The target was a YlxR domain-containing protein from Deinococcus, or possibly one domain of it, and the binder was a nanobody of 118 residues. Residues are numbered sequentially along each chain, not by an antibody scheme.

Target sequence: MPLPTPTHVPERTCVACRRKRPQGELLRLTPQGQGWVVQQRNRTGRGLYVCADSPACWQEKPLRRAFRAQAGVVSALLQTHPTP

Starting nanobody: QVQLVESGGGLVQPGGSLRLSCAASGFEGDSPSLNWYRQVPGQGLEWVTSIDKYDEEAYADSVKGRFTVSRDNPKSTVSLQMNSLKPEDTGVYYCMAFESRGVGGRHWGQGTQVTVSS

This is the structural model for those sequences.
């Protein structure tokens, strides 16, 4: 099967499970003030990615490496965020 | 069109076992992630276990080693084997799926009651 012409979707790594997935399968989180928001548009600046379809990745424990003390707040954000 | 139907709940003594099933139909495209949640009396909805569209399994710490999730047939049924049941496992168990293609929300089943009591 021939490879598509070079309009491939970039991949990113989920910070919770560390799997690499197409960017459209992930939620992008960016800092806002002293917290975090889901920011799918305006992809300027750094973002952290978490699987969009995986409640396991939204639990506090796997989020602690990336978010430290904010892992609980991020977990709550992810669990209430509308799915893509 | 999308349907999730849980079955297999019941009353069991502590230390016993139950096997729940979630029959999934009406999904377009690839196998969805299938996710088990439970509503424990007096508490909110709690994630229990998942099997994602890549067949990777995940478990809440409270059930690791006791519960096993598996996909019986690709895209059809997911089972939850629950062993060494405790009274704390009592609740209504729901399966939930995200649609894996297109824009969609969360799809929930009707729930099945699990009661662990002497």
């Amino acid at each position: 099967m021939p490879l598509p012409t070079p309009t491939h979707v970039p991949e990113r790594t989920c910070v919770a499970c560390r799997r690499k997935r197409p960017q459209g399968e992930l939620l992008r989180l960016t800092p806002q003030g002293q917290g975090w928001v889901v920011q799918q548009r305006n992809r300027t600046g750094r973002g952290l990615y978490v699987c969009a379809d995986s409640p396991a990745c939204w639990q506090e424990k796997p989020l602690r490496r990336a978010f430290r003390a904010q892992a609980g707040v991020v977990s709550a954000l992810l669990q209430t965020h509308p799915t893509p | 069109q999308v349907q999730l139907v849980e079955s297999g709940g019941g009353l069991v003594q502590p230390g016993g076992s139950l096997r729940l099933s979630c029959a999934a139909s009406g999904f377009e495209g690839d196998s969805p992630s299938l996710n088990w949640y439970r509503q424990v009396p007096g508490q909110g909805l709690e994630w229990v276990t998942s099997i994602d569209k890549y067949d990777e399994e995940a478990y809440a710490d409270s059930v690791k080693g006791r519960f096993t999730v598996s996909r019986d047939n690709p895209k059809s049924t997911v089972s939850l084997q629950m062993n060494s049941l405790k009274p704390e496992d009592t609740g209504v168990y729901y399966c939930m799926a995200f649609e894996s293609r297109g824009v969609g929300g969360r799809h929930w089943g009707q729930g099945t009651q699990v009661t662990v009591s002497s």

The site combined a charged patch (target R19, R21, E25 and D53), a helical surface (P55, A56, W58, Q59 and K61) and the target's C-terminal tail. All structures and binding effects described here were computed, not measured. Each round altered the parent sequence, the best design up to that point, and was judged against it.

## Round 1: K53H/V103M

Binder K53, in CDR2, formed a salt bridge with target E25 but lay near the like charge of R21, while V103 in CDR3 grazed target P84. The predicted effect of K53H/V103M on binding was neutral, and the parent sequence stayed. The histidine hydrogen-bonded to target D53, and the methionine made only glancing contacts. Binder E56 gained a salt bridge to target R19, while binder D61 lost one to target K61. Gains and losses may have cancelled.

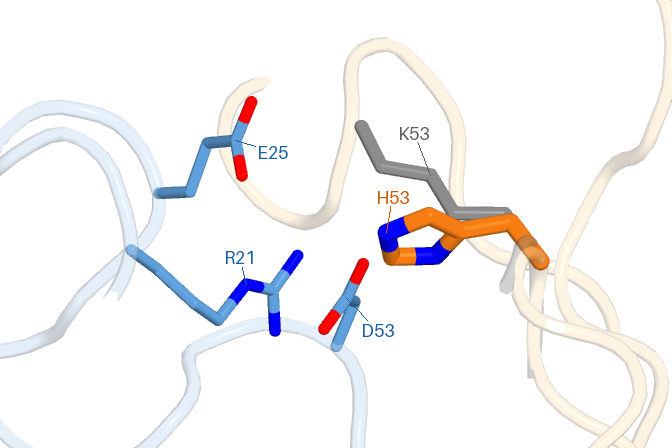
K53H near target R21, E25 and D53, with the old side chain in gray, the new one in orange and target residues in blue. Dashes in these pictures mark polar contacts in a single prediction; the text goes by what most predictions agree on, which may be fewer bonds.

## Round 2: F98V

Binder F98, in CDR3, packed against target D53, P55, W58 and T83. With F98V, predicted binding improved, and the variant became the parent sequence. Of those partners, valine kept only D53, so the contacts alone did not explain the gain. Possibly the ring had crowded the interface.

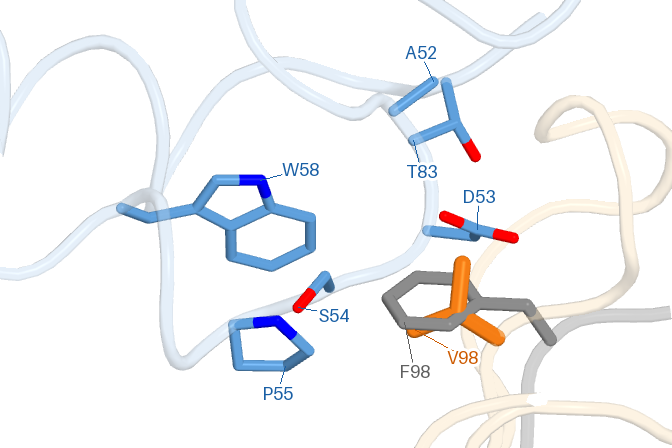
F98V with target D53, P55, W58 and T83.

## Round 3: Y54E

Binder Y54, in CDR2, rested against target R21. The Y54E variant was predicted to associate less readily than the parent sequence and was set aside. Glutamate found no lasting partner despite the nearby arginines, and the salt bridges from binder K53 and D61 disappeared. A complementary charge apparently could not replace tyrosine's packing.

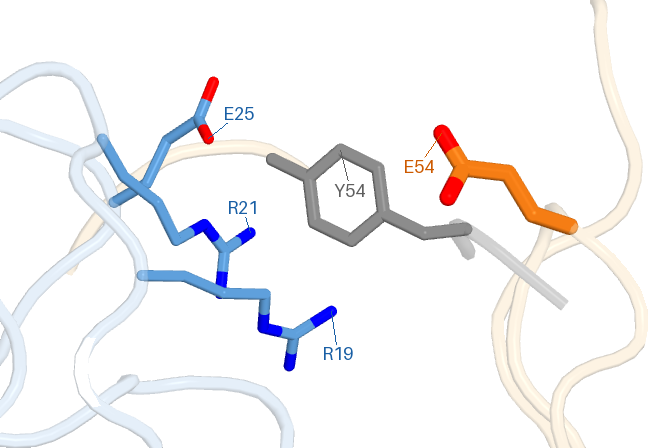
Y54E beside target R19, R21 and E25.

## Round 4: Y54I

Y54I put a branched hydrocarbon in place of the ring that lay on target R21. It shifted modelled binding unfavorably and was not kept. Isoleucine only brushed target R19, suggesting that hydrophobicity was insufficient without tyrosine's reach and shape.

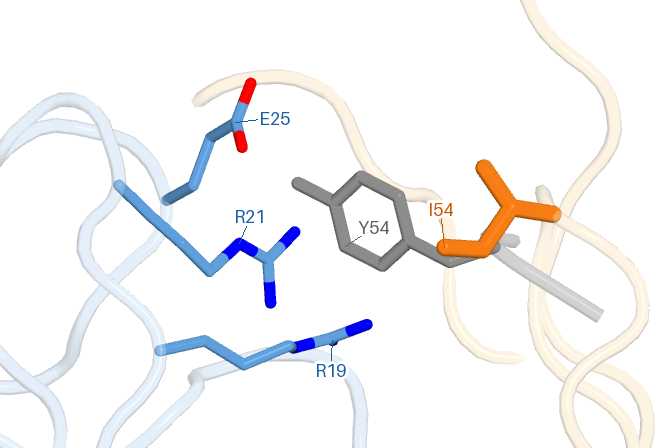
Y54I with target R19, R21 and E25.

## Round 5: G105L

Binder G105, in CDR3, lightly touched target T83 and P84. The computed verdict on G105L was neutral, leaving the parent sequence in place. Leucine merely skimmed target P82, and binder D30 came near the like charge of target E25. The added bulk seemed to find no pocket to fill.

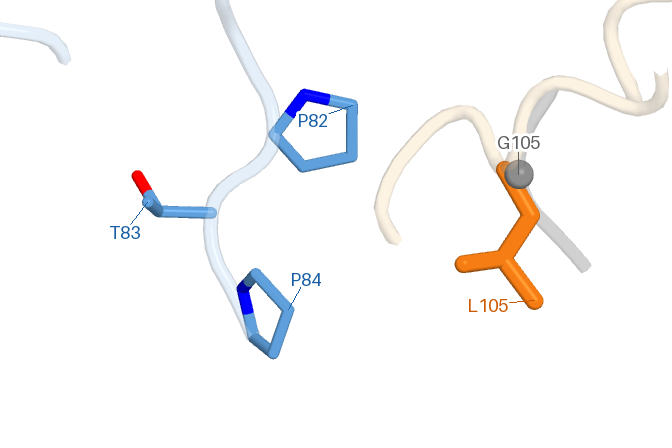
G105L beside target P82, T83 and P84.

## Round 6: Y54F/G104R

Binder Y54 packed on target R21, and G104 in CDR3 had only slight contact with target P84. Predicted binding deteriorated with Y54F/G104R, and neither change was retained. Phenylalanine lay against target R19 instead, while the new arginine had no consistent partner. Either change could have caused the loss.

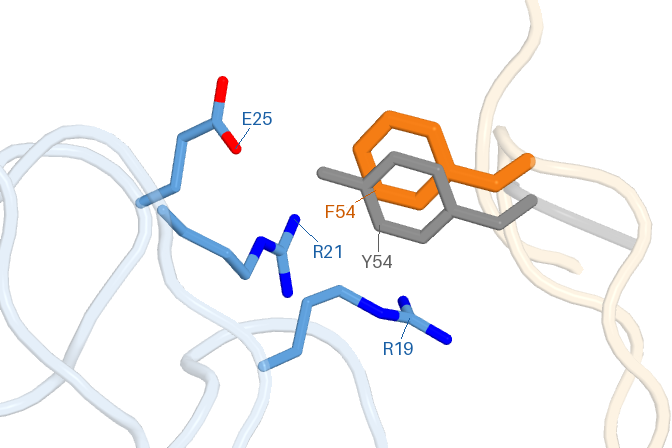
Y54F with target R19, R21 and E25.

## Round 7: K53L

K53L replaced the binder lysine that paired with target E25. This variant was expected to associate far less readily than the parent sequence and was dropped. Leucine barely reached target R21 and D53. Since histidine had been tolerated in round 1, albeit alongside V103M, the position probably needed a polar partner for the target's acidic groups, though not necessarily that particular salt bridge.

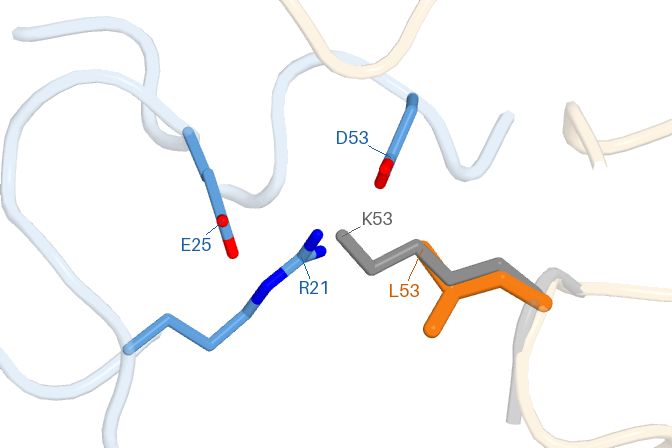
K53L among target R21, E25 and D53.

## Round 8: S33A/R101D

Binder S33, in CDR1, hydrogen-bonded to the backbone of target D53, and R101 in CDR3 brushed target G24 and E25. Placed in the parent sequence, S33A/R101D weakened predicted binding and went no further. Alanine packed on D53 but lacked the hydroxyl for that bond, and aspartate only grazed G24. Both the lost bond and a new negative charge near target E25 were plausible costs.

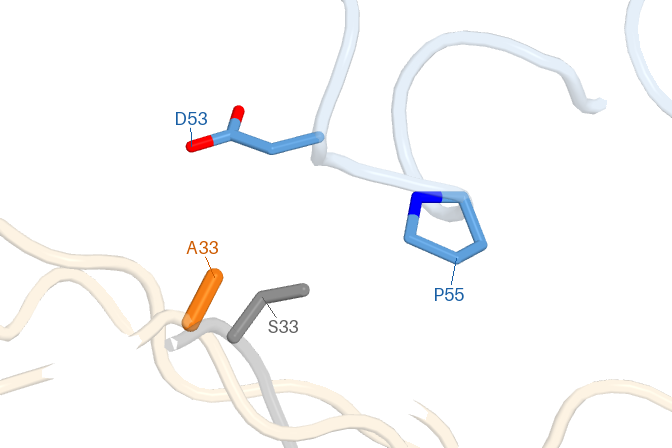
S33A with target D53 and P55.

## Round 9: Y54P/G102I

Binder Y54 lay on target R21, while G102 in CDR3 made faint contact with target A52 and T83. Y54P/G102I was predicted to be strongly unfavorable and was discarded. Proline held no stable contact, isoleucine just touched target G24, and the bridge from binder K53 to target E25 was lost. Both changes restrict the backbone, so either may have distorted its loop, on top of the loss of the tyrosine ring.

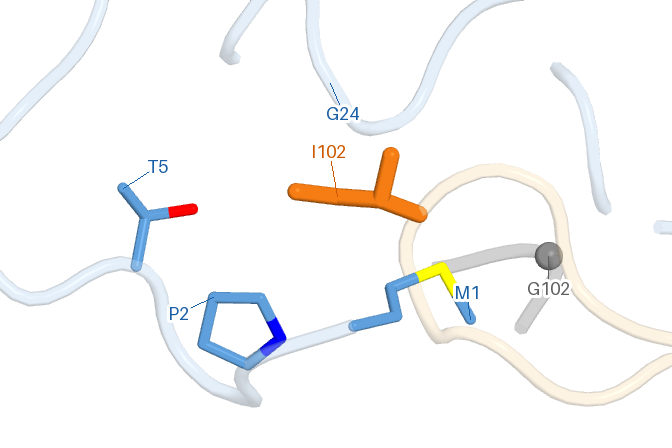
G102I with target M1, P2, T5 and G24, the old binder laid onto the new pose.

## Round 10: Y54F

Y54F alone removed just the hydroxyl from the binder ring that packed on target R21. Modelled binding fell sharply, and the parent sequence stood. No reliable bound arrangement emerged, so no new contacts could be assigned. The hydroxyl, which had bonded to target E25 in the starting design, appeared to matter. Why the loss was milder alongside G104R remained unexplained.

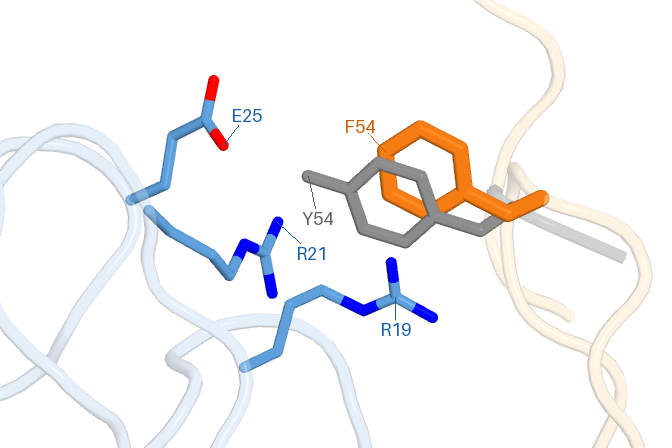
Y54F laid onto the earlier design's pose, with target R19, R21 and E25.

## Round 11: Y54D

Y54D exchanged the binder tyrosine against target R21 for a short acid. The variant was computed to associate less readily and was not adopted. Aspartate scarcely touched target R19, and binder K53 again lost its bridge to target E25. As with glutamate, the ring's packing was gone, and repulsion from E25 may have added to the cost.

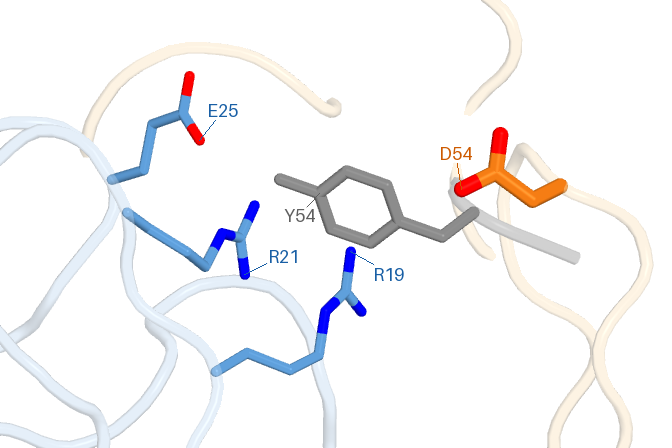
Y54D near target R19, R21 and E25.

## Round 12: P32G

Binder P32, in CDR1, had no persistent contact with the target. P32G shifted predicted binding favorably and joined F98V in the parent sequence. Glycine only grazed target D53, but binder V98 gained packing against target W58. The benefit was probably indirect, with a freer backbone letting neighboring residues settle onto the target.

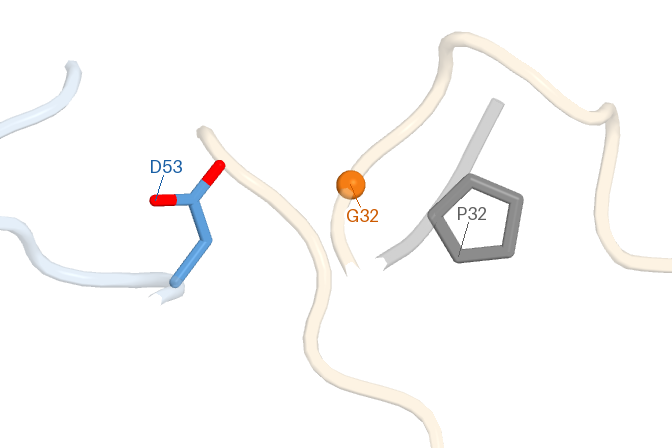
P32G beside target D53.

## Round 13: R101D

Binder R101 made only light contact with target G24 and E25. R101D, now tested alone, was predicted to be strongly unfavorable and was not carried forward. The complex could not be modelled with confidence. Charge reversal near target E25 was a plausible cause, consistent with round 8, since electrostatic forces act beyond direct contact.

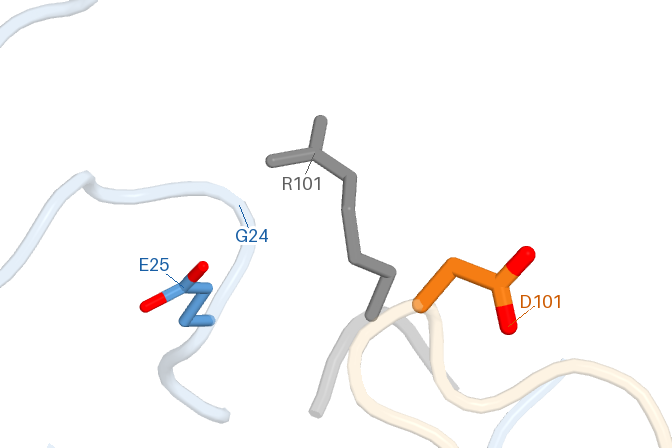
R101D laid onto the earlier design's pose, with target G24 and E25.

## Round 14: Y54L

In the current parent sequence, binder Y54 packed on target R19 and R21 and hydrogen-bonded to R21. With Y54L, predicted binding deteriorated greatly, so tyrosine stayed. Leucine barely met R19. Binder D52 gained a salt bridge to that arginine, and binder G102 a backbone hydrogen bond to target G24, but these did not compensate. Every replacement tried pointed to a need for ring and hydroxyl together.

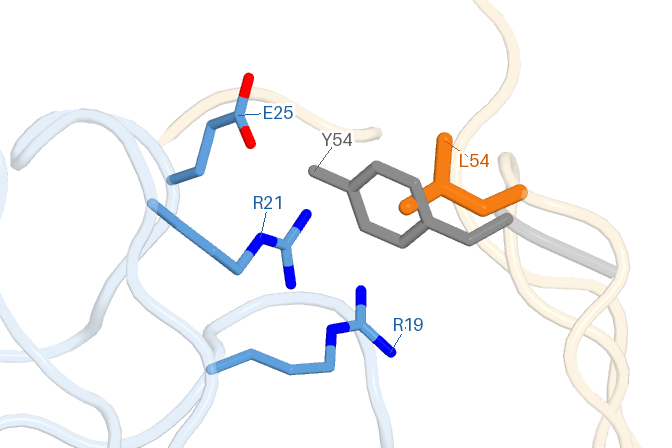
Y54L with target R19, R21 and E25.

## Round 15: G32E/V98W

Binder G32 brushed target D53, and V98 packed on target D53, P55 and W58. The G32E/V98W variant was expected to associate far less readily and was rejected. It yielded no dependable model of the complex. Glutamate may have been repelled by target D53, or tryptophan may have been too large where valine had outperformed phenylalanine. The two effects could not be separated.

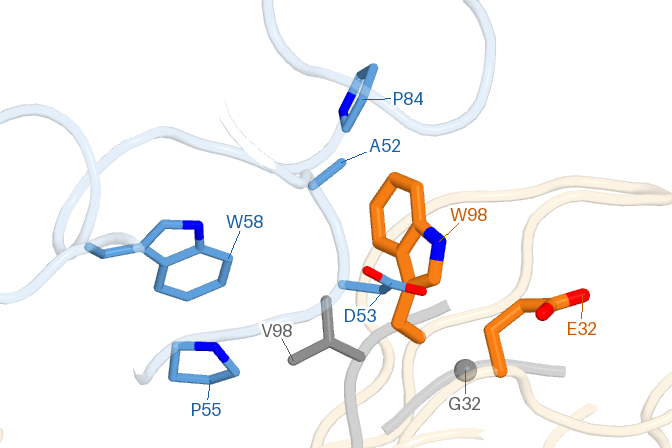
V98W and G32E with target A52, D53, P55, W58 and P84.

## Round 16: G104Q/R106F

Binder G104 now had no regular partner, while R106, also in CDR3, packed on target W58 and hydrogen-bonded to the backbone of L78, Q79 and H81. G104Q/R106F moved predicted binding in a favorable direction and was kept. Glutamine packed on target L27 and A52 and bonded to the A52 backbone. Phenylalanine gave up arginine's hydrogen bonds and lay against target W58, H81 and P82. In the binder framework, L45 gained contact with target T83 and P84, and Y94 with P84. Broader packing around the tail likely helped, although neither change could be credited alone.

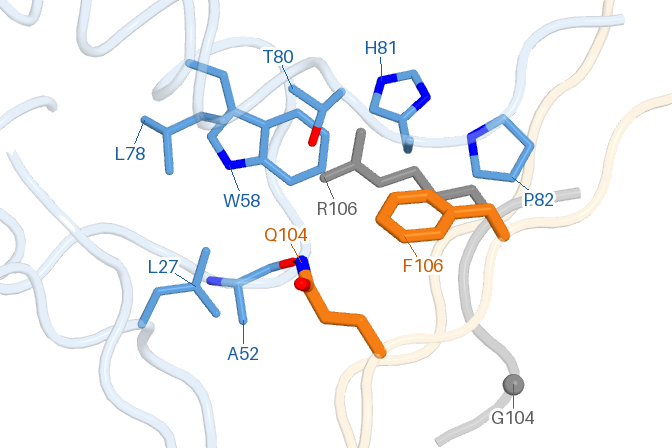
R106F and G104Q with target L27, A52, W58, H81 and P82.

## What the target wants from a binder

The best design carried P32G/F98V/G104Q/R106F. It was predicted to bind far better than the starting nanobody, with a confidently modelled interface.

Final nanobody: QVQLVESGGGLVQPGGSLRLSCAASGFEGDSGSLNWYRQVPGQGLEWVTSIDKYDEEAYADSVKGRFTVSRDNPKSTVSLQMNSLKPEDTGVYYCMAVESRGVQGFHWGQGTQVTVSS

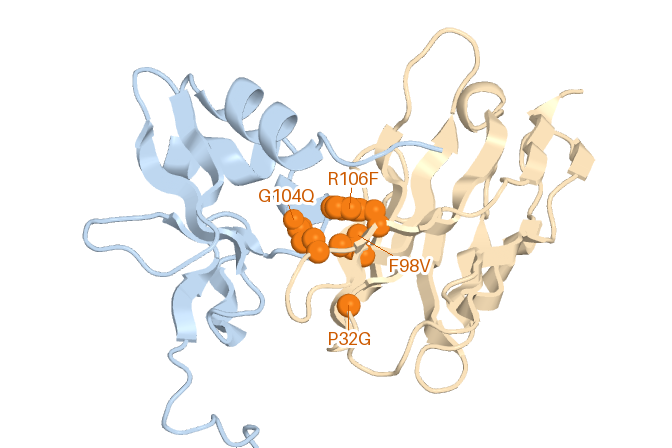
The final complex, with the target in pale blue, the binder in pale orange and side chains that differ from the start as orange spheres.

At the charged patch, the predictions favored tyrosine at binder position 54, packing on target R21 and hydrogen-bonding to E25, and a polar side chain such as lysine at 53. Binder D52 paired with target R19, while S33 and S100 hydrogen-bonded to target D53.

Toward the helix and tail, they favored a flexible glycine at binder position 32, a compact valine at 98, and the pairing of glutamine at 104 with phenylalanine at 106. The framework also carried much of the interface, although its residues were never varied. Binder N35, Y37 and W47 packed on target P55, binder D61 paired with target K61, and binder L45, Y94 and W108 held the tail.

The predictions argued against replacing binder Y54, even with phenylalanine, and against leucine at 53 or aspartate at 101. Less certainly, they discouraged a large ring at 98 and an acid at 32. Added bulk at 105 brought no predicted benefit.